# A helical minibinder against a Pseudomonas Sel1 repeat protein

The starting design was a 67-residue minibinder, two helices and a short tail, set against a largely helical surface of a Sel1 repeat family protein from Pseudomonas.

Target sequence: MSLYTQSQFGPAASALQPYADKGDYRAQLILGMAYLQKDFKDDAKSVHYFKLAADQGDVDAMYFLGRAYLDGKGVPQNTTIGESYLTKASEAGSIAALRELGNRHADFYRESNSSVEALKAIQYYEKAFLLGEGSAALMISSTYGSGSISDKYSAAVWNAVFQLTKTSQKTTDAFQLLPVAQRDKAMMDSYALYSKYSSLKPAKSFLDKVRKYRKPAE

Starting binder sequence: SKVPEYKARWEKAFREFLGAVERQAAAPTPEIAAEIDRLFDEMMVALKLLALEQWDDAERRKYGIRD

Folding the sequences together gives this model.
Amino acid sequence: MSLYTQSQFGPAASALQPYADKGDYRAQLILGMAYLQKDFKDDAKSVHYFKLAADQGDVDAMYFLGRAYLDGKGVPQNTTIGESYLTKASEAGSIAALRELGNRHADFYRESNSSVEALKAIQYYEKAFLLGEGSAALMISSTYGSGSISDKYSAAVWNAVFQLTKTSQKTTDAFQLLPVAQRDKAMMDSYALYSKYSSLKPAKSFLDKVRKYRKPAE
Amino acid sequence: SKVPEYKARWEKAFREFLGAVERQAAAPTPEIAAEIDRLFDEMMVALKLLALEQWDDAERRKYGIRD
């Protein structure tokens, strides 16, 4: 571990502690995230600060706390508590939490072939999509792509929706495996779904804002 | 790897934050308070990018998100 890397976060903890003690949720969130860093990792302290920020309603802290309980990092593993925190974050508009809940149900679907789990995954991904997470359309397409709910039409439509969110000229390629007679309707269905896409809705969590700035406009 | 880039963003924002906190303690102004708020946001951006590189790597590859 390099001395330079360790010094980056130690002085930060000292400088931010007074703000966190006074209840500044941003300082609490920053401290929680700093203790996640490989060179400064302390899962128990990370959970401590995420709990403080989550108690003040910080959506990103709820997300991180939920992840910590699911993985047993800094706390004994508890999937019920973890899912409760992820559900709270998702209801507050966390795209990250919606994606994680969708991914968990999709993983259960791949393991069990349960149509109920597949539909739950799609419901979470659709909510993320409507909040501006264009990649959720690809996750929905993948879920329809195989297993007990396999539906080649829906998979193609949602793939085209994903391509539309990227301003891709590959939108019509999504329909190449559909019968020609179905392609006009598939195109119309894709545009209808895309029209619900809300890349302009204000992000409610800081994680979602950072995602917007990290990826150039698609 | 983008880790060196994100650590440099953290270091820059943190140094500026320390300086702004010192100036605010010496002579508080609304302009310095606004600078501190902006620097909180910049520190959070850098840490979120670092955490996502380390925390979500397997899920990122599995679902093609962010790569």

The binder's first helix laid W10, F14 and F17 against target F9, A12, L16 and their neighbors. Its second helix gathered F40, M43, M44 and L47 around target I30, then ran on toward target R67, R99 and M139. All structures here were predicted, and every binding outcome was computed from them rather than measured. Each trial mutated the incumbent, the best design up to that point.

## The second helix and the patch around target R26

Trial 1 made V45→T + R66→A. Binder V45 had rested against target F206 and V210, while R66 in the tail had no regular partner. The prediction was a probable wash, and the start remained the incumbent. T45 kept only target V210. Threonine has much the same branched shape as valine, which may explain the tolerance.

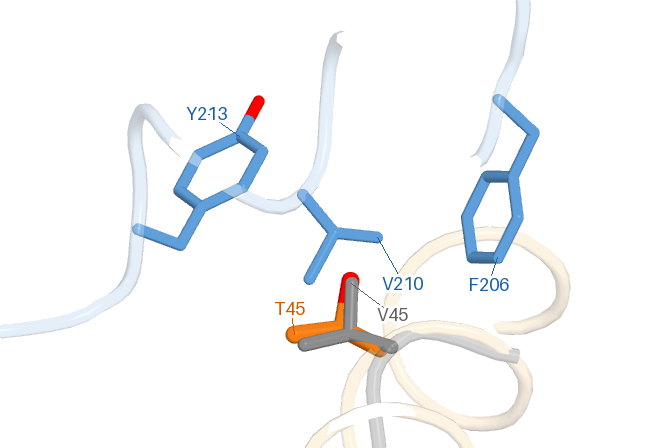
V45→T is shown beside target F206, V210 and Y213, with the old side chain gray, the new one orange and target residues blue. In every panel, a dashed line is a polar contact in that particular model; the description keeps to bonds found in a majority of the models.

Trial 2 made M44→Y + Y63→L. Binder M44 had touched target R26 and I30, and binder Y63 had touched target N103 and M139. The pair seemed inconsequential for predicted binding and was dropped. In a shifted pose, Y44 met target R26 and L29 and hydrogen-bonded to target D58 and D60, while L63 kept target M139. The new bonds may have been offset by packing lost at binder F40 and K48.

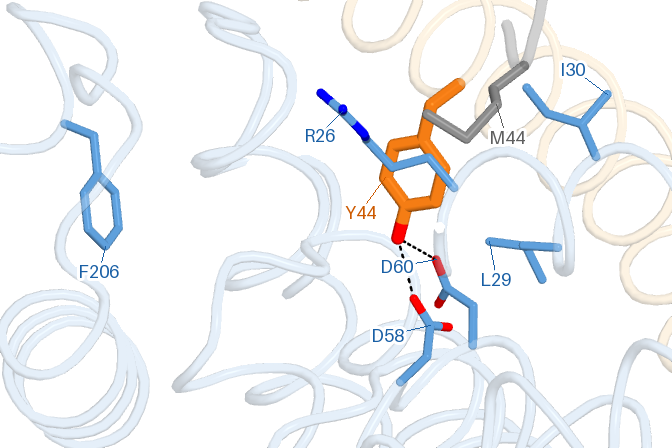
M44→Y is shown with target R26, L29, I30, D58 and D60.

Trial 3 made F40→I + W55→I. Binder F40 had sat among target L16, Y19, R26, A27 and I30, and W55 had leaned on target R67. The change was predicted to help binding greatly, and this design became the incumbent. I40 touched target Y19 and R26, and I55 found target Y63. The binder resettled, bringing D37 and D41 into new contacts with target R26 and giving K48 a salt bridge to target D58. Smaller hydrophobic side chains plausibly let the helix seat better, although this trial could not divide the credit.

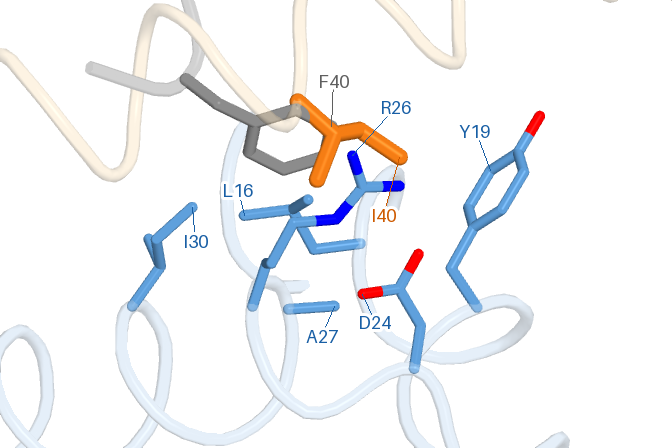
F40→I is shown among target L16, Y19, R26, A27 and I30.

Trial 4 made D41→G, replacing an aspartate that lay against target R26 and formed a salt bridge with it. The computed result was probably no real change, so D41 stayed. Glycine only grazed the arginine, while binder D67 gained a distant salt bridge to target K166. Binder D37 also engaged target R26, perhaps making D41 dispensable.

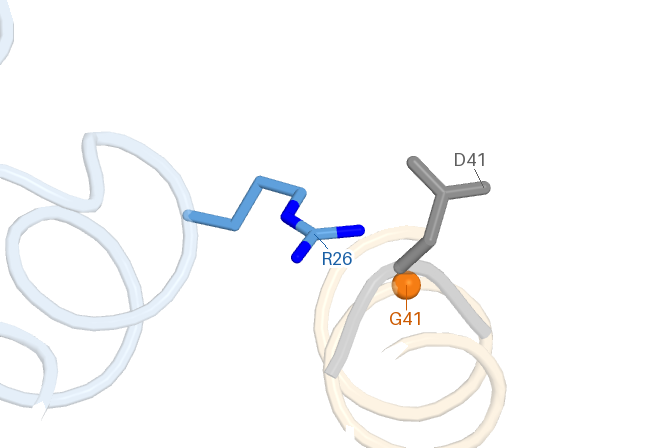
D41→G is shown next to target R26.

## The first helix and the tail

Trial 5 made K7→G + R66→M. Binder K7 had no persistent contact in the incumbent, and R66 had a backbone hydrogen bond with target K166. The mutations appeared to matter little to modelled binding and were not kept. G7 brushed target Y4, and M66 brushed target F162 and K166. Neither positive charge seemed to have contributed much.

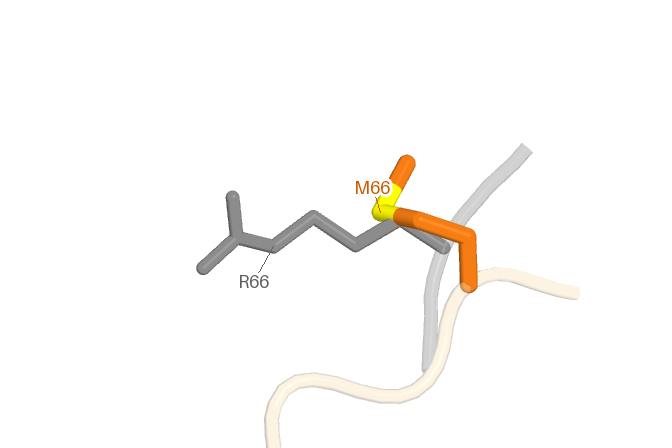
R66→M is shown with no target residue near enough to draw.

Trial 6 made W10→V + F14→Y. Binder W10 had contacted target Y4 and I30, and F14 had contacted target Q8 and A12. The change was neutral for predicted binding, and the incumbent stood. V10 lost touch with the target, while Y14 added target F9. As the pose moved, binder L18 and M43 gained packing and F17 and D41 lost some, so rearrangement may have compensated for the missing tryptophan.

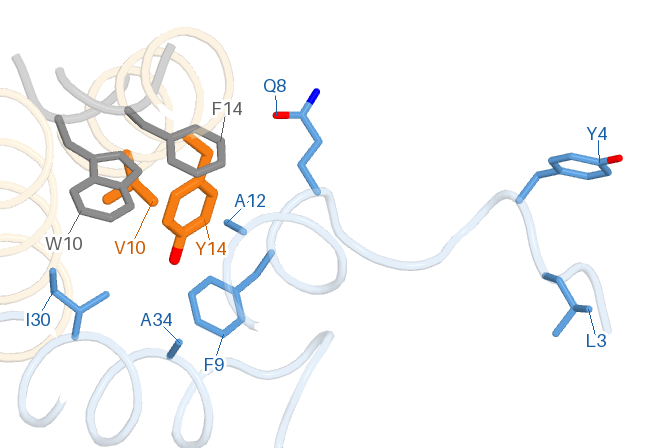
W10→V + F14→Y are shown with target Y4, Q8, F9, A12 and I30.

## Along the face of the second helix

Trial 7 made I40→Y + D67→H. Binder I40 had lain against target Y19 and R26, and D67 had shared a backbone hydrogen bond with target K166. The prediction was a probable severe impairment, and the pair was rejected. The binder could not be placed reliably, so no new contacts could be read. A bulky ring at position 40 was a plausible cause, but its effect was not isolated.

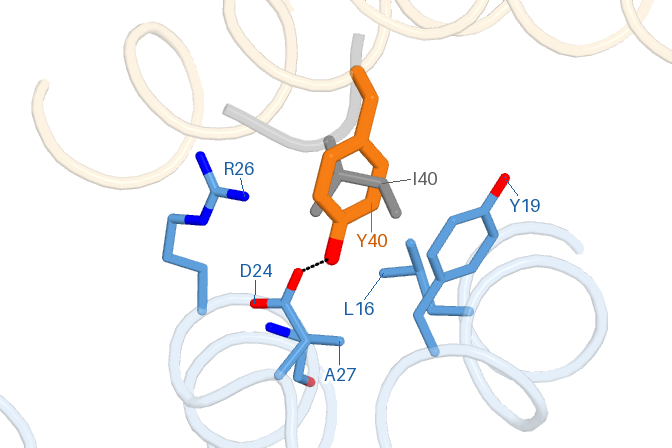
I40→Y is shown with target L16, Y19, D24, R26 and A27.

Trial 8 made Q54→M, at a binder residue that had touched target M1. It seemed to make no difference to computed binding, and Q54 was retained. The new methionine found no lasting partner, suggesting that contact with the very end of the target chain was worth little.

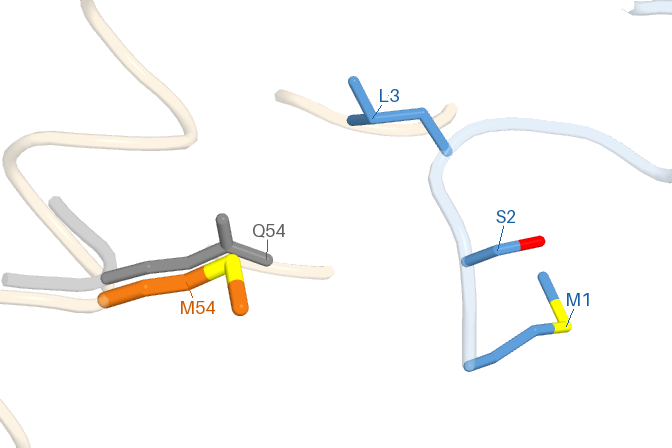
Q54→M is shown near target M1, S2 and L3.

Trial 9 made I40→V + M43→K. Binder I40 had contacted target Y19 and R26, while M43 had only skimmed target L16 and I30. The change was predicted to hurt binding badly and was discarded. No dependable arrangement of the complex emerged. Lysine may have put an unpaired charge beside a hydrophobic patch, or valine may have been too small for its site, or both.

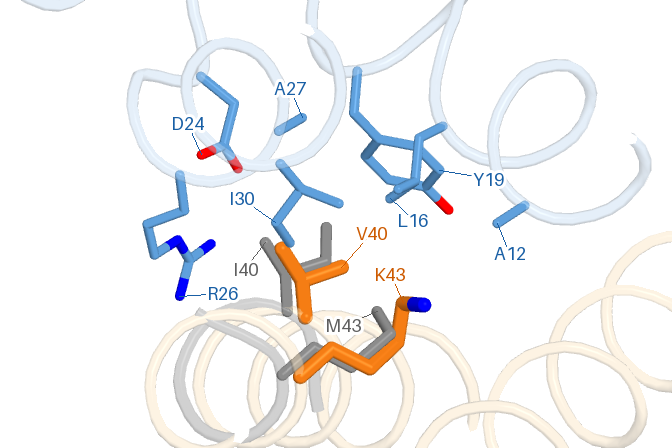
I40→V + M43→K are shown with target L16, Y19, R26 and I30.

Trial 10 made I40→Y + A51→M, altering the isoleucine at target Y19 and R26 and an alanine in faint contact with target M1, M33 and F64. A large impairment was the computed outcome, and the incumbent held. Y40 met target L16 and Y19 and hydrogen-bonded to target D24, while M51 reached target F9, I30 and M33. The binder shifted, and its W10, F14 and F17 all lost contacts. Added bulk may have levered the first helix out of place. Both Y40 designs fared poorly, though each carried another mutation.

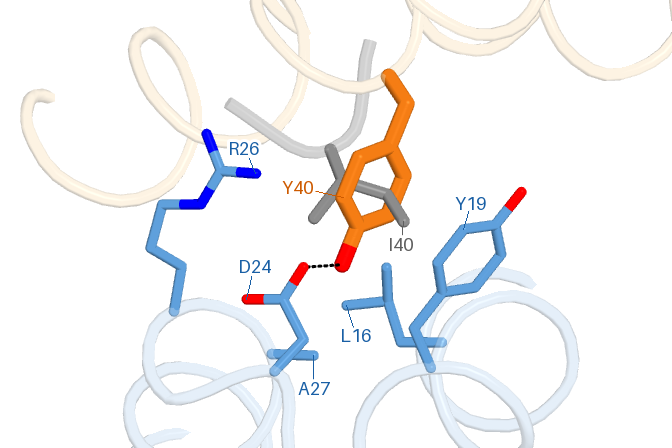
I40→Y is shown amid target L16, Y19, D24 and R26.

## Target D60 and the tail near target F162

Trial 11 made L18→Q + K48→R. Binder L18 had touched target P11, and K48 had lain along target L29 while pairing with target D58 and D60. The mutations seemed immaterial to predicted binding and were left behind. The pose shifted and Q18 scarcely reached the proline, but R48 preserved both salt bridges. Either long, positive side chain apparently suited this acidic site.

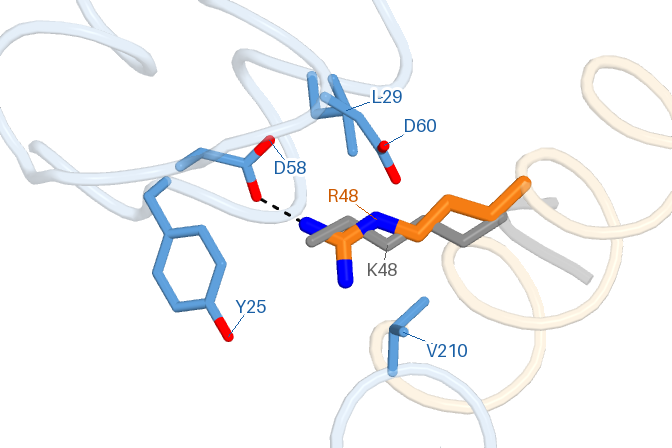
K48→R is shown with target Y25, L29, D58 and D60.

Trial 12 made R66→P, where the arginine had formed a backbone hydrogen bond with target K166. The change helped modelled binding, and P66 joined I40 and I55 in the incumbent. The proline ring rested against target F162. Alanine and methionine had brought no gain here in paired mutations, so simply removing the charge was an unlikely explanation. Proline may have stiffened the tail while offering a compact surface to the aromatic ring.

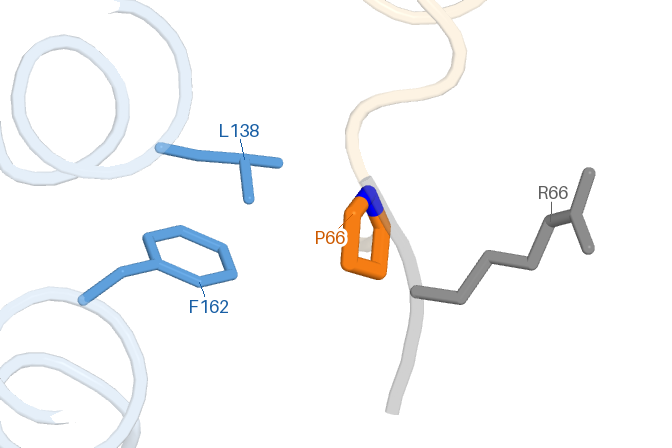
R66→P is shown beside target L138 and F162.

Trial 13 made K48→D + I65→P. Binder K48 had touched target L29 and M33 and paired with target D60, and I65 had nestled among target S135, L138, M139 and F162. The prediction was a probable heavy loss, and neither mutation was kept. D48 found a salt bridge to target R214 but sat near the like charge of target D60. P65 kept only target L138 and F162, and binder P66 and D67 lost their holds on target F162 and K166. Charge repulsion and a distorted tail could both have contributed.

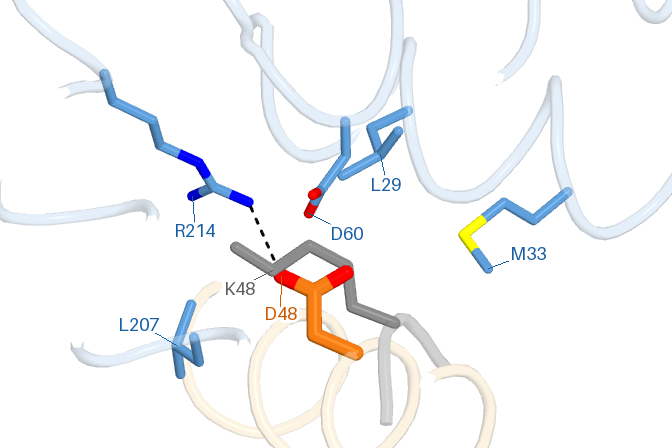
K48→D is shown with target L29, M33, D60 and R214.

## Nonpolar contacts across both helices

Trial 14 made I55→W, restoring the starting residue where isoleucine had contacted target Y63, F64 and R67. This appeared unfavorable to computed binding, so I55 stayed. The tryptophan lay against target A96 and R99 instead, and binder D37 came near the like charge of target D24. The indole was probably too large for the isoleucine's niche. This single mutation supported giving I55 some of the credit in trial 3.

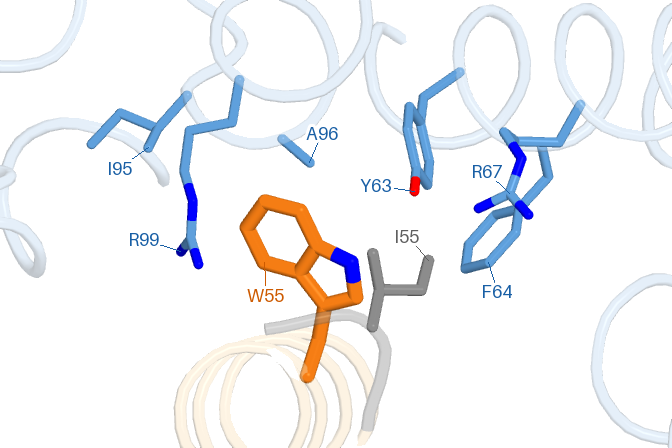
I55→W is shown with target Y63, F64, R67, A96 and R99.

Trial 15 made F17→G + A51→L. Binder F17 had covered target A15 and L16, and A51 had touched target F64. The change hurt predicted binding and was rejected. G17 made no stable contact, while L51 added target M33. Binder L52 gained target F64, but binder W10, L18 and I55 lost contacts. Losing the ring, loosening the helix with glycine or crowding position 51 might each have been responsible.

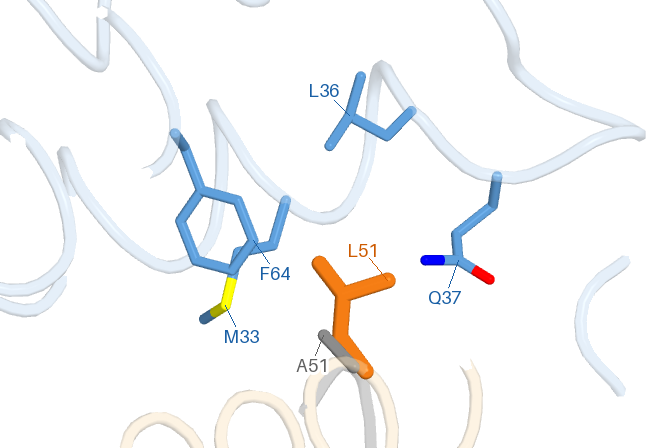
A51→L is shown with target M33, L36, Q37 and F64.

Trial 16 made F14→Y + F17→Y. Binder F14 had met target Q8, P11 and A12, and F17 had met target A15 and L16. The modelled result was a probable wash, leaving the incumbent unchanged. Y14 kept its partners and hydrogen-bonded to the backbone of target A12, while Y17 kept only target L16. Contacts elsewhere were both gained and lost. Retaining the rings presumably preserved most of the packing.

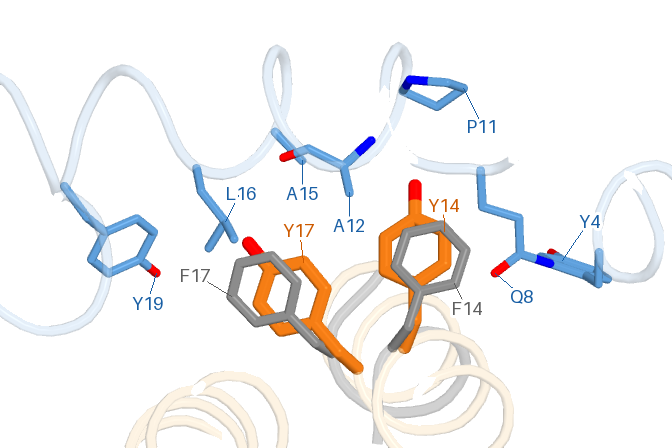
F14→Y + F17→Y are shown with target Q8, P11, A12, A15 and L16.

Trial 17 made L47→G + D56→A. Binder L47 had pressed against target I30 and M33, and D56 had formed a salt bridge with target R99. The pair seemed favorable to predicted binding and was carried forward. G47 and A56 kept only glancing contact with target M33 and R99, respectively. Binder W10 left target I30 for target M33, A34 and Q37, and binder F14 lost target P11. Removing the leucine may have made room for the tryptophan, although neither mutation was tried alone.

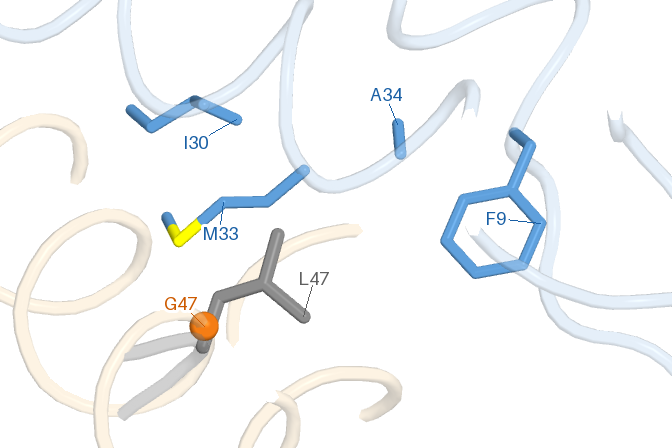
L47→G is shown with target F9, I30, M33 and A34.

## The whole interface

The best design overall carried F40→I + L47→G + W55→I + D56→A + R66→P. It was predicted to bind far better than the start, with a confidently modelled interface.

Final binder sequence: SKVPEYKARWEKAFREFLGAVERQAAAPTPEIAAEIDRLIDEMMVAGKLLALEQIADAERRKYGIPD

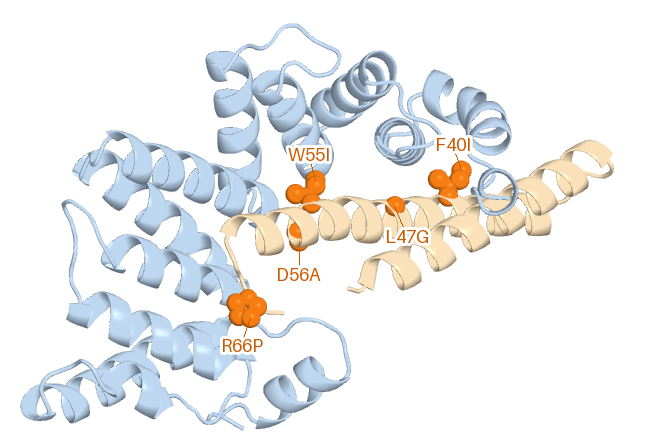
The final complex is shown with the target pale blue, the binder pale orange and the side chains that differ from the start as orange spheres.

The predictions favored moderately sized hydrophobic residues on the second helix: isoleucine at binder position 40 against target Y19 and R26, and at 55 against target Y63, F64 and R67. Binder M43 and M44 covered target I30, and D37 and D41 paired with target R26, though D41 was expendable. Position 48 suited lysine or arginine facing target D58 and D60.

On the first helix, phenylalanine or tyrosine served at positions 14 and 17. Binder W10 was replaceable in an earlier pose, but settled against target M33, A34 and Q37 with the favored pairing of G47 and A56. In the tail, the models favored P66 against target F162, with I65 beside target L138 and M139.

The clearest thing to avoid was tryptophan at binder position 55. On the evidence of paired mutations only, the predictions also disfavored tyrosine at 40, valine at 40 with lysine at 43, aspartate at 48 with proline at 65, and glycine at 17 with a larger residue at 51.